Student: The target is a Crp/Fnr family transcriptional regulator from Alphaproteobacteria. Its site is a largely helical, nonpolar surface bordered by strands, loops and some charged side chains.

Target sequence: MAKSCGACAVRTTAICSVLDDGTLAGLAAHGLQRRLARGETLERRGDAAQVCANLQSGLMKIASVNAEGDESIVGLAGPGDLIGQPFGGTVEHDLVALTDVTLCVFPQAPFAAAMAGNPAMGALLLRRMIDDLATARRWLVRLGRASAVARVAGLIADIAARLPGAKPGAGFDLPLSRGEIADLLGLTIETVSRQMTRLRAAGVIDLPGGRGIAIRDADALAIAAEARV

Starting minibinder, 80 residues in three helices: GETDYQRVRRRTIEYLQPELFRMLRRYIKLAAENGSLLVYRLLYEHVYGEDAPKDFQATDASINAFVREAVDRLVEKLRQ

Modelled complex:
């Protein structure tokens, strides 16, 4: 059987990229390929943490549910991201597939051992966490100053950049309901729908049906994503 | 009440702060157990903008205290 690391789409960008061949082979021997269908949960808040995973394809949402049953989406995970709980404890958020997802899943102990023997893995993860904080800060600034159309355009662009089949002119399914988009962007469902229609009418995107979306003019989308209140 | 913007901001911070503490503490601890202060040094330099002290003694207590202060500083920028 061919080894999955040779075919891994995220080998050069995932945490494994800083490992020498011997260390990678040792870690890969403990790795298991897993597939999740849209809507399936990798882990639920409150579970004992047991695994971590490199996300190879697709998108997942990071969500929490309060005591009253209300869901809040706190982030998205895409290809190349390390997800799950590599160091144990209690799972703090639900991880739910938004598309079909493939993962390379490691038990906690072998992953921790690879980290301990390779300080460059820790340094790469630190750099990624700092980059994620910068991205979160930019997003918070956008939410405080950006128009509704800019929030919607920015989300479309961000998702397209994470999905390998979302090239200019090609259609893709936007993997969030209008309600999930509204929750993430701090808007109402009605406002989200209105801004999607506005972008379509301006020739920036097409809405061919259902959740389908095509980017007709990527430069115009980028400009719309920068519009201020 | 809380605006939609304020709600999103608050839950983003509530998500990030405990995750950062748990993960950074473990990264620094694992590296230190293998004789490397690389992760400590890089985090210190990022947060404080200056070279890390050469004499840091990596114990559970010192790592916890350092990481708590570092994470508080990183997250405080998100509150502004």
């Amino acid at each position: 059987m061919a080894k999955s690391c040779g075919a891994c789409a995220v080998r050069t960008t995932a945490i494994c990229s800083v490992l020498d061949d011997g260390t990678l082979a040792g870690l890969a021997a403990h790795g298991l390929q897993r597939r999740l269908a849209r809507g399936e949960t990798l882990e639920r808040r409150g579970d004992a943490a047991q695994v971590c995973a490199n996300l190879q394809s697709g998108l997942m949402k990071i969500a929490s549910v309060n005591a009253e049953g209300d869901e809040s989406i706190v982030g998205l995970a895409g290809p190349g991201d390390l997800i799950g709980q590599p160091f144990g404890g209690t799972v703090e958020h639900d991880l739910v597939a938004l598309t079909d997802v493939t993962l390379c899943v490691f038990p906690q102990a072998p992953f921790a051992a690879a980290m301990a023997g390779n300080p460059a893995m820790g340094a790469l993860l630190l750099r990624r966490m700092i980059d994620d904080l910068a991205t979160a800060r930019r997003w918070l600034v956008r939410l405080g100053r950006a128009s509704a159309v800019a929030r919607v355009a920015g989300l479309i662009a961000d998702i397209a950049a994470r999905l390998p089949g979302a090239k200019p002119g090609a259609g893709f399914d936007l993997p969030l309901s209008r309600g999930e988009i509204a929750d993430l962007l701090g808007l109402t469902i009605e406002t989200v729908s209105r801004q999607m229609t506005r972008l379509r009418a301006a020739g920036v995107i097409d809405l061919p049906g259902g959740r389908g979306i095509a980017i007709r003019d990527a430069d115009a989308l980028a400009i719309a994503a920068e519009a201020r209140v | 009440g809380e605006t939609d913007y304020q709600r999103v901001r608050r839950r983003t911070i509530e998500y990030l702060q405990p995750e950062l503490f748990r993960m950074l503490r473990r990264y620094i601890k694992l590296a230190a157990e293998n004789g490397s202060l690389l992760v400590y040094r890089l985090l210190y330099e990022h947060v404080y903008g200056e070279d890390a002290p050469k004499d840091f003694q990596a114990t559970d207590a010192s790592i916890n205290a350092f990481v708590r202060e570092a994470v508080d500083r990183l997250v405080e920028k998100l509150r502004q």

How should I read the comparisons?

Tutor: Every structure and binding verdict here is computed, not measured. Each mutant carries one swap in the binder and is compared with the running best, initially the starting design.

Student: Evaluate serine in place of Arg22: better binder, worse binder, or equivalent?

Tutor: Worse binder, by prediction. Arg22, in the first helix, rests against the target's Glu92. The mutant has no reliable placement, but serine plausibly lacks the reach and positive charge that suit this acidic neighbour. Arginine stays.

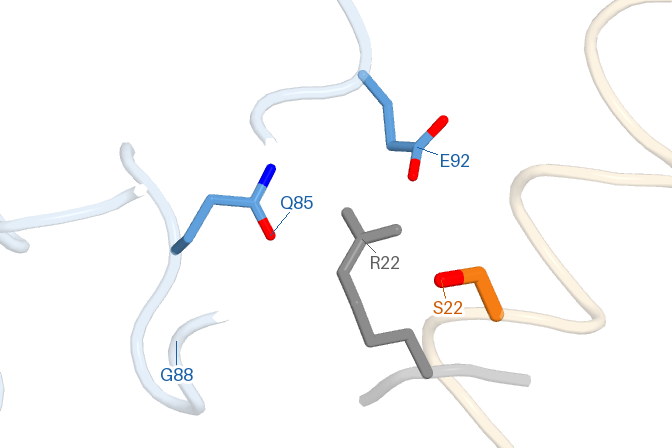
Serine (orange) in place of binder Arg22 (gray), with target Gln85, Gly88 and Glu92 in blue. These views use one predicted model apiece and draw its polar contacts as dashes; the text counts only contacts that most of the models share.

Student: Could histidine in place of Arg11 give a tighter hold on the target?

Tutor: No, a looser hold is predicted. From the first helix, Arg11 touches target Val74, hydrogen-bonds to Ser72 and the Asp183 backbone, and forms a salt bridge with Asp183. Histidine's contacts are uncertain, but being shorter and mostly neutral, it probably cannot sustain that network.

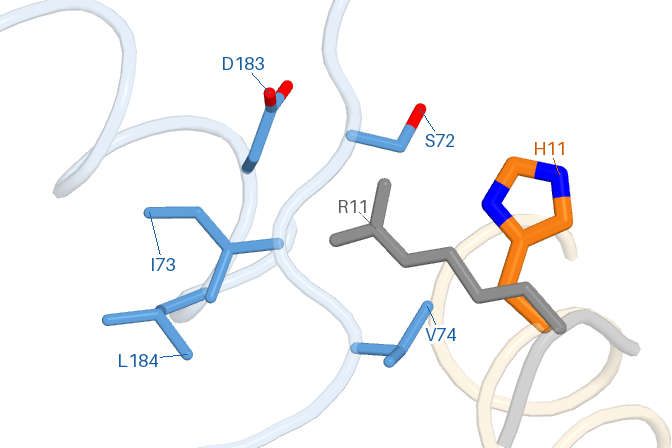
Histidine in place of binder Arg11, with target Ser72, Val74 and Asp183.

Student: Is the mutant with proline in place of Arg11 expected to keep, gain or lose binding?

Tutor: Likely to lose binding, and no trustworthy bound arrangement emerges. Proline can distort a helix, though the histidine result suggests that losing arginine's polar contacts may be damaging enough. Arg11 stays.

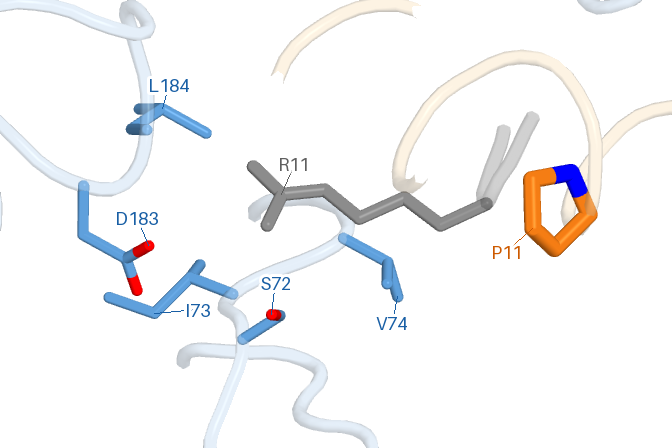
Proline in place of binder Arg11, with target Ser72, Val74 and Asp183.

Student: Is methionine in place of His46 expected to enhance or reduce affinity?

Tutor: It is expected to reduce it. His46, in the second helix, lies against target Ile130. Methionine would seem a reasonable partner for isoleucine, and with the mutant's position unresolved, the contacts do not explain the loss. Histidine stays.

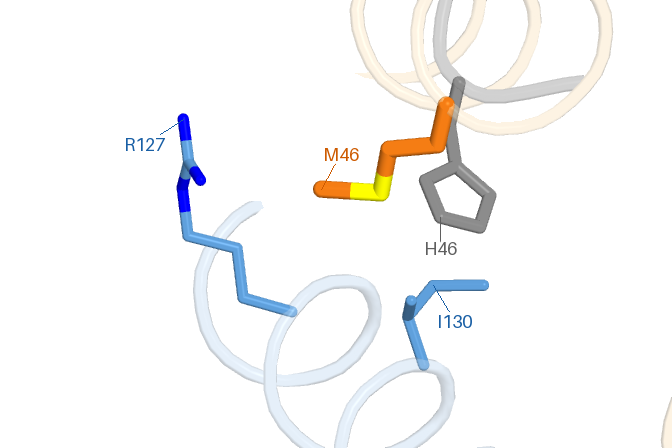
Methionine in place of binder His46, with target Arg127 and Ile130.

Student: Evaluate glutamine in place of Tyr15: better, worse or equivalent?

Tutor: A worse binder is predicted. Tyr15, in the first helix, covers target Ile62, Val74 and His93. The mutant cannot be placed with confidence, but a flexible polar amide is probably a poor substitute for a broad ring on this patch. Tyrosine stays.

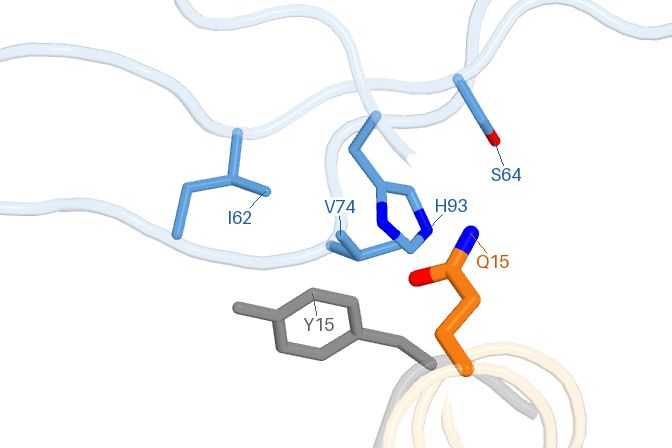
Glutamine in place of binder Tyr15, overlaid on the earlier design's pose, with target Ile62, Val74 and His93.

Student: Could leucine in place of Val8 tighten the hold?

Tutor: No, the modelled hold is looser. Val8, early in the first helix, meets target Leu143. Leucine is also nonpolar, so its extra bulk may be the trouble, although there is no dependable mutant structure to show crowding. The starting design remains the running best.

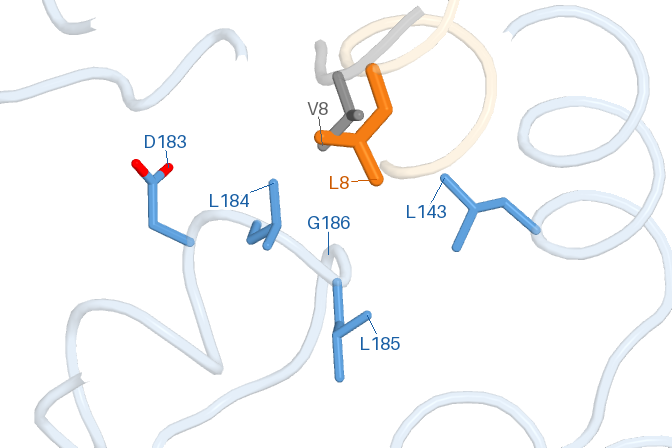
Leucine in place of binder Val8, with target Leu143, Leu184 and Leu185.

Student: Should leucine in place of Tyr27 keep, gain or lose binding?

Tutor: It is likely to gain binding, by a large margin. Tyr27, in the first helix, sits among target Phe87, Met115, Leu125 and Met129. Leucine keeps all but Met129, and may fit this greasy hollow better because it is smaller and has no hydroxyl to bury.

Elsewhere, binder Met23 now touches target Phe87, binder Arg26 hydrogen-bonds to that residue's backbone, and binder Val39 reaches target Leu126. The salt bridge from binder Arg7 to target Asp183 is lost. This mutant becomes the running best.

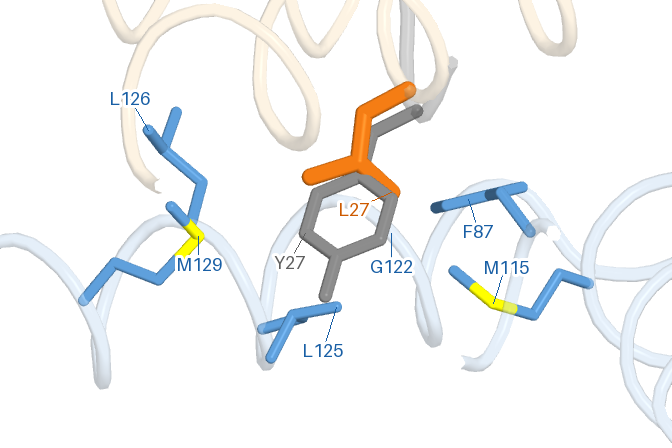
Leucine in place of binder Tyr27, with target Phe87, Met115, Leu125 and Met129.

Student: Is glutamine in place of Ala31 expected to be affinity-enhancing or affinity-reducing?

Tutor: Expected to be enhancing. Ala31, late in the first helix, has no consistent contact with the target, whereas glutamine hydrogen-bonds to the backbone of target Met115, which probably helps. Binder Leu20 also picks up target Met129, and binder Leu30 picks up target Ala112. Gln31 joins Leu27 in the running best.

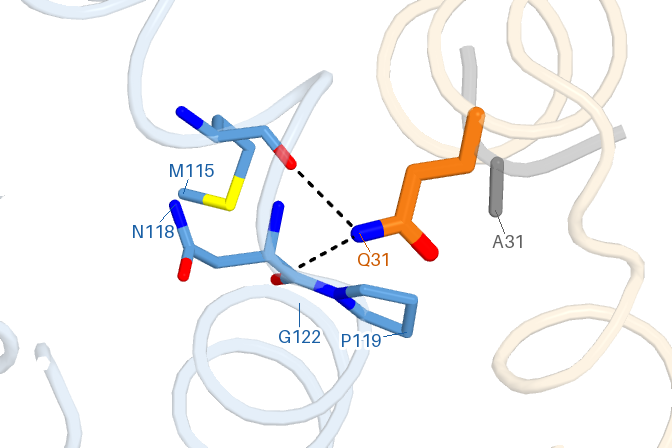
Glutamine in place of binder Ala31, with target Met115, Asn118 and Pro119.

Student: Does arginine in place of Leu43 make a better, worse or equivalent binder?

Tutor: A far worse one, by prediction. Leu43, in the second helix, presses against target Leu126. No credible complex emerges for the mutant; the likely cost is forcing a long, charged side chain onto a nonpolar surface. Leucine stays.

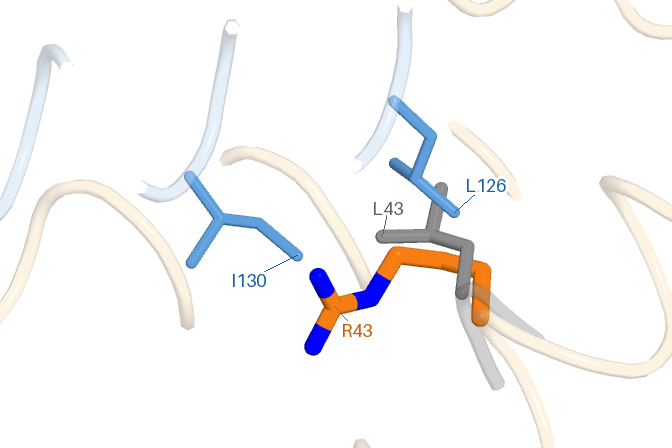
Arginine in place of binder Leu43, with target Leu126 and Ile130.

Student: Could threonine in place of Glu19 give a tighter hold?

Tutor: No, the computed hold stays similar. Glu19, in the first helix, only grazes target Glu92 and His93, and threonine just brushes His93. Neither seems to contribute much, and the swap is not carried forward.

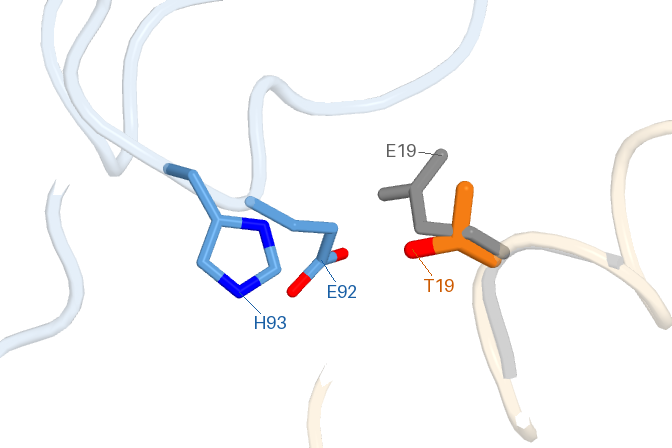
Threonine in place of binder Glu19, with target Glu92 and His93.

Student: With lysine in place of Arg9, is binding likely to be kept, gained or lost?

Tutor: It is predicted to be kept. Either side chain leans from the first helix onto target Leu140, presumably through the hydrocarbon stretch that both possess. The running best retains arginine.

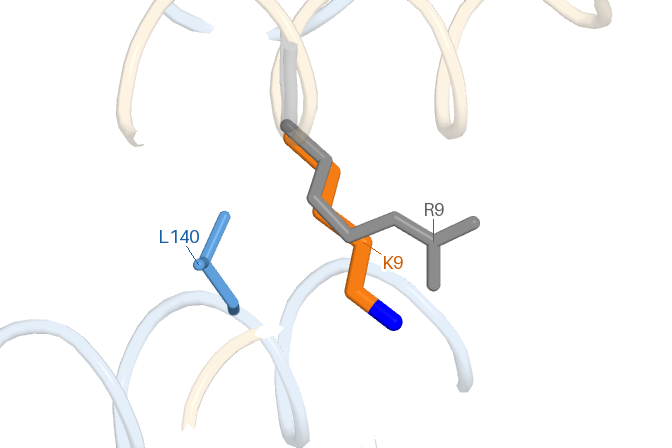
Lysine in place of binder Arg9, with target Leu140.

Student: Is serine in place of Gln31 expected to raise or lower affinity?

Tutor: Expected to lower it. The hydrogen bond to the target's Met115 backbone disappears, serine finds no lasting partner, and binder Met23 loses touch with target Leu125. Together with alanine, this suggests that the position needs reach as well as a polar group. Glutamine stays.

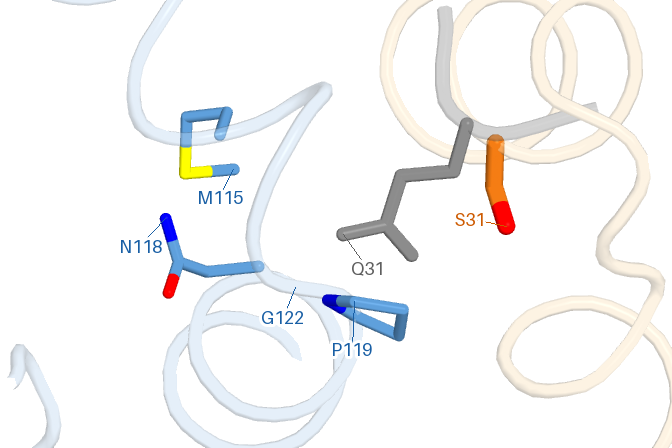
Serine in place of binder Gln31, with target Met115, Asn118 and Pro119.

Student: Evaluate aspartate in place of Leu78: better, worse or equivalent?

Tutor: Worse, in the prediction. Leu78, in the third helix, spans target Leu133, Arg137 and Leu140. Aspartate keeps only Arg137, forming a salt bridge with it, and the backbone of binder Leu74 gains a hydrogen bond to the same arginine. Binder Tyr5, however, loses its hydrogen bond to the target's Leu140 backbone. The new polar contacts apparently do not repay these losses, so leucine stays.

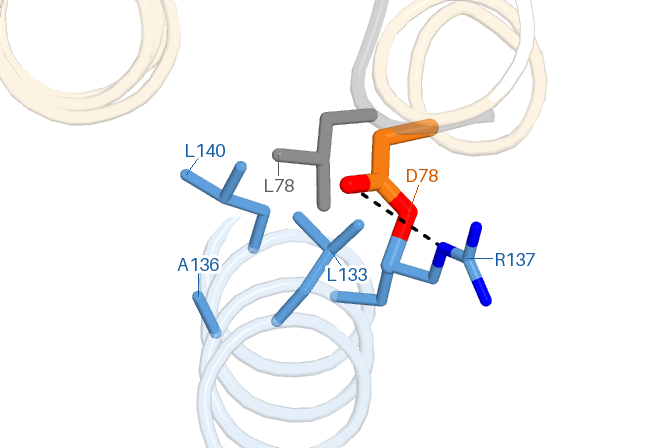
Aspartate in place of binder Leu78, with target Leu133, Arg137 and Leu140.

Student: Could histidine in place of Leu24 strengthen the hold?

Tutor: No, a far looser hold is predicted. Both residues contact target Met129 from the first helix, but the surroundings change. Binder Leu20 parts from target Met129, binder Met23 parts from target Leu125, and binder Tyr5 loses its hydrogen bond to target Leu140, although binder Leu42 gains target Leu126. A polar ring probably unsettles this nonpolar cluster. Leu24 stays.

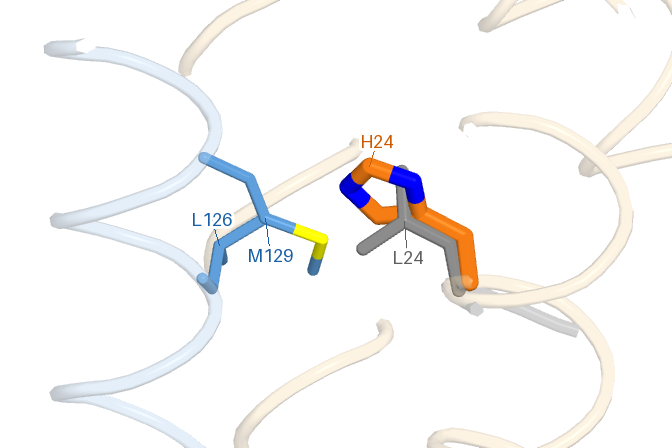
Histidine in place of binder Leu24, with target Leu126 and Met129.

Student: Is the mutant with aspartate in place of Leu43 expected to keep, gain or lose binding?

Tutor: Expected to lose a great deal. Aspartate still touches target Leu126, and binder Leu78 gains target Ala136, while binder Tyr5 loses its hydrogen bond to target Leu140. Since arginine also fares badly here, burying a charge of either sign is the probable problem. Leucine stays.

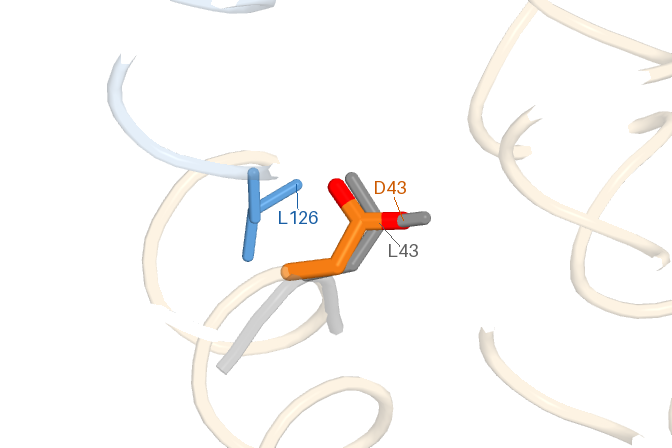
Aspartate in place of binder Leu43, with target Leu126.

Student: Which design is best overall?

Tutor: The one with leucine in place of Tyr27 and glutamine in place of Ala31. It is predicted to bind far better than the start, and its interface is modelled with confidence.

Its sequence: GETDYQRVRRRTIEYLQPELFRMLRRLIKLQAENGSLLVYRLLYEHVYGEDAPKDFQATDASINAFVREAVDRLVEKLRQ

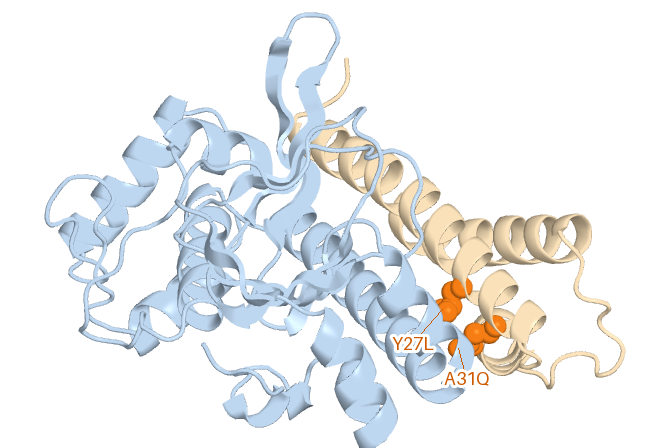
The whole complex, with the target pale blue, the binder pale orange, and binder Leu27 and Gln31 as orange spheres.

Student: What does this target want from a binder?

Tutor: The predictions favor a nonpolar centre. Binder Leu27 fits against target Phe87, Met115 and Leu125, alongside binder Met23 and Leu30. Leucines at binder positions 24, 43 and 78 cover target Met129, Leu126 and the Leu133 to Leu140 stretch, respectively.

Around that centre, they favor long polar side chains: binder Arg11 for target Ser72 and Asp183, binder Gln31 for the target's Met115 backbone, and binder Arg22, which hydrogen-bonds to target Gln85 in the best design. They also favor keeping the binder's compact Val8, aromatic Tyr15 and His46, while positions 9 and 19 tolerate the swaps tried.

In the binder, they argue against charge at 43 or 78, a polar ring at 24, extra bulk at 8 or 27, and shorter side chains at 11, 22 or 31.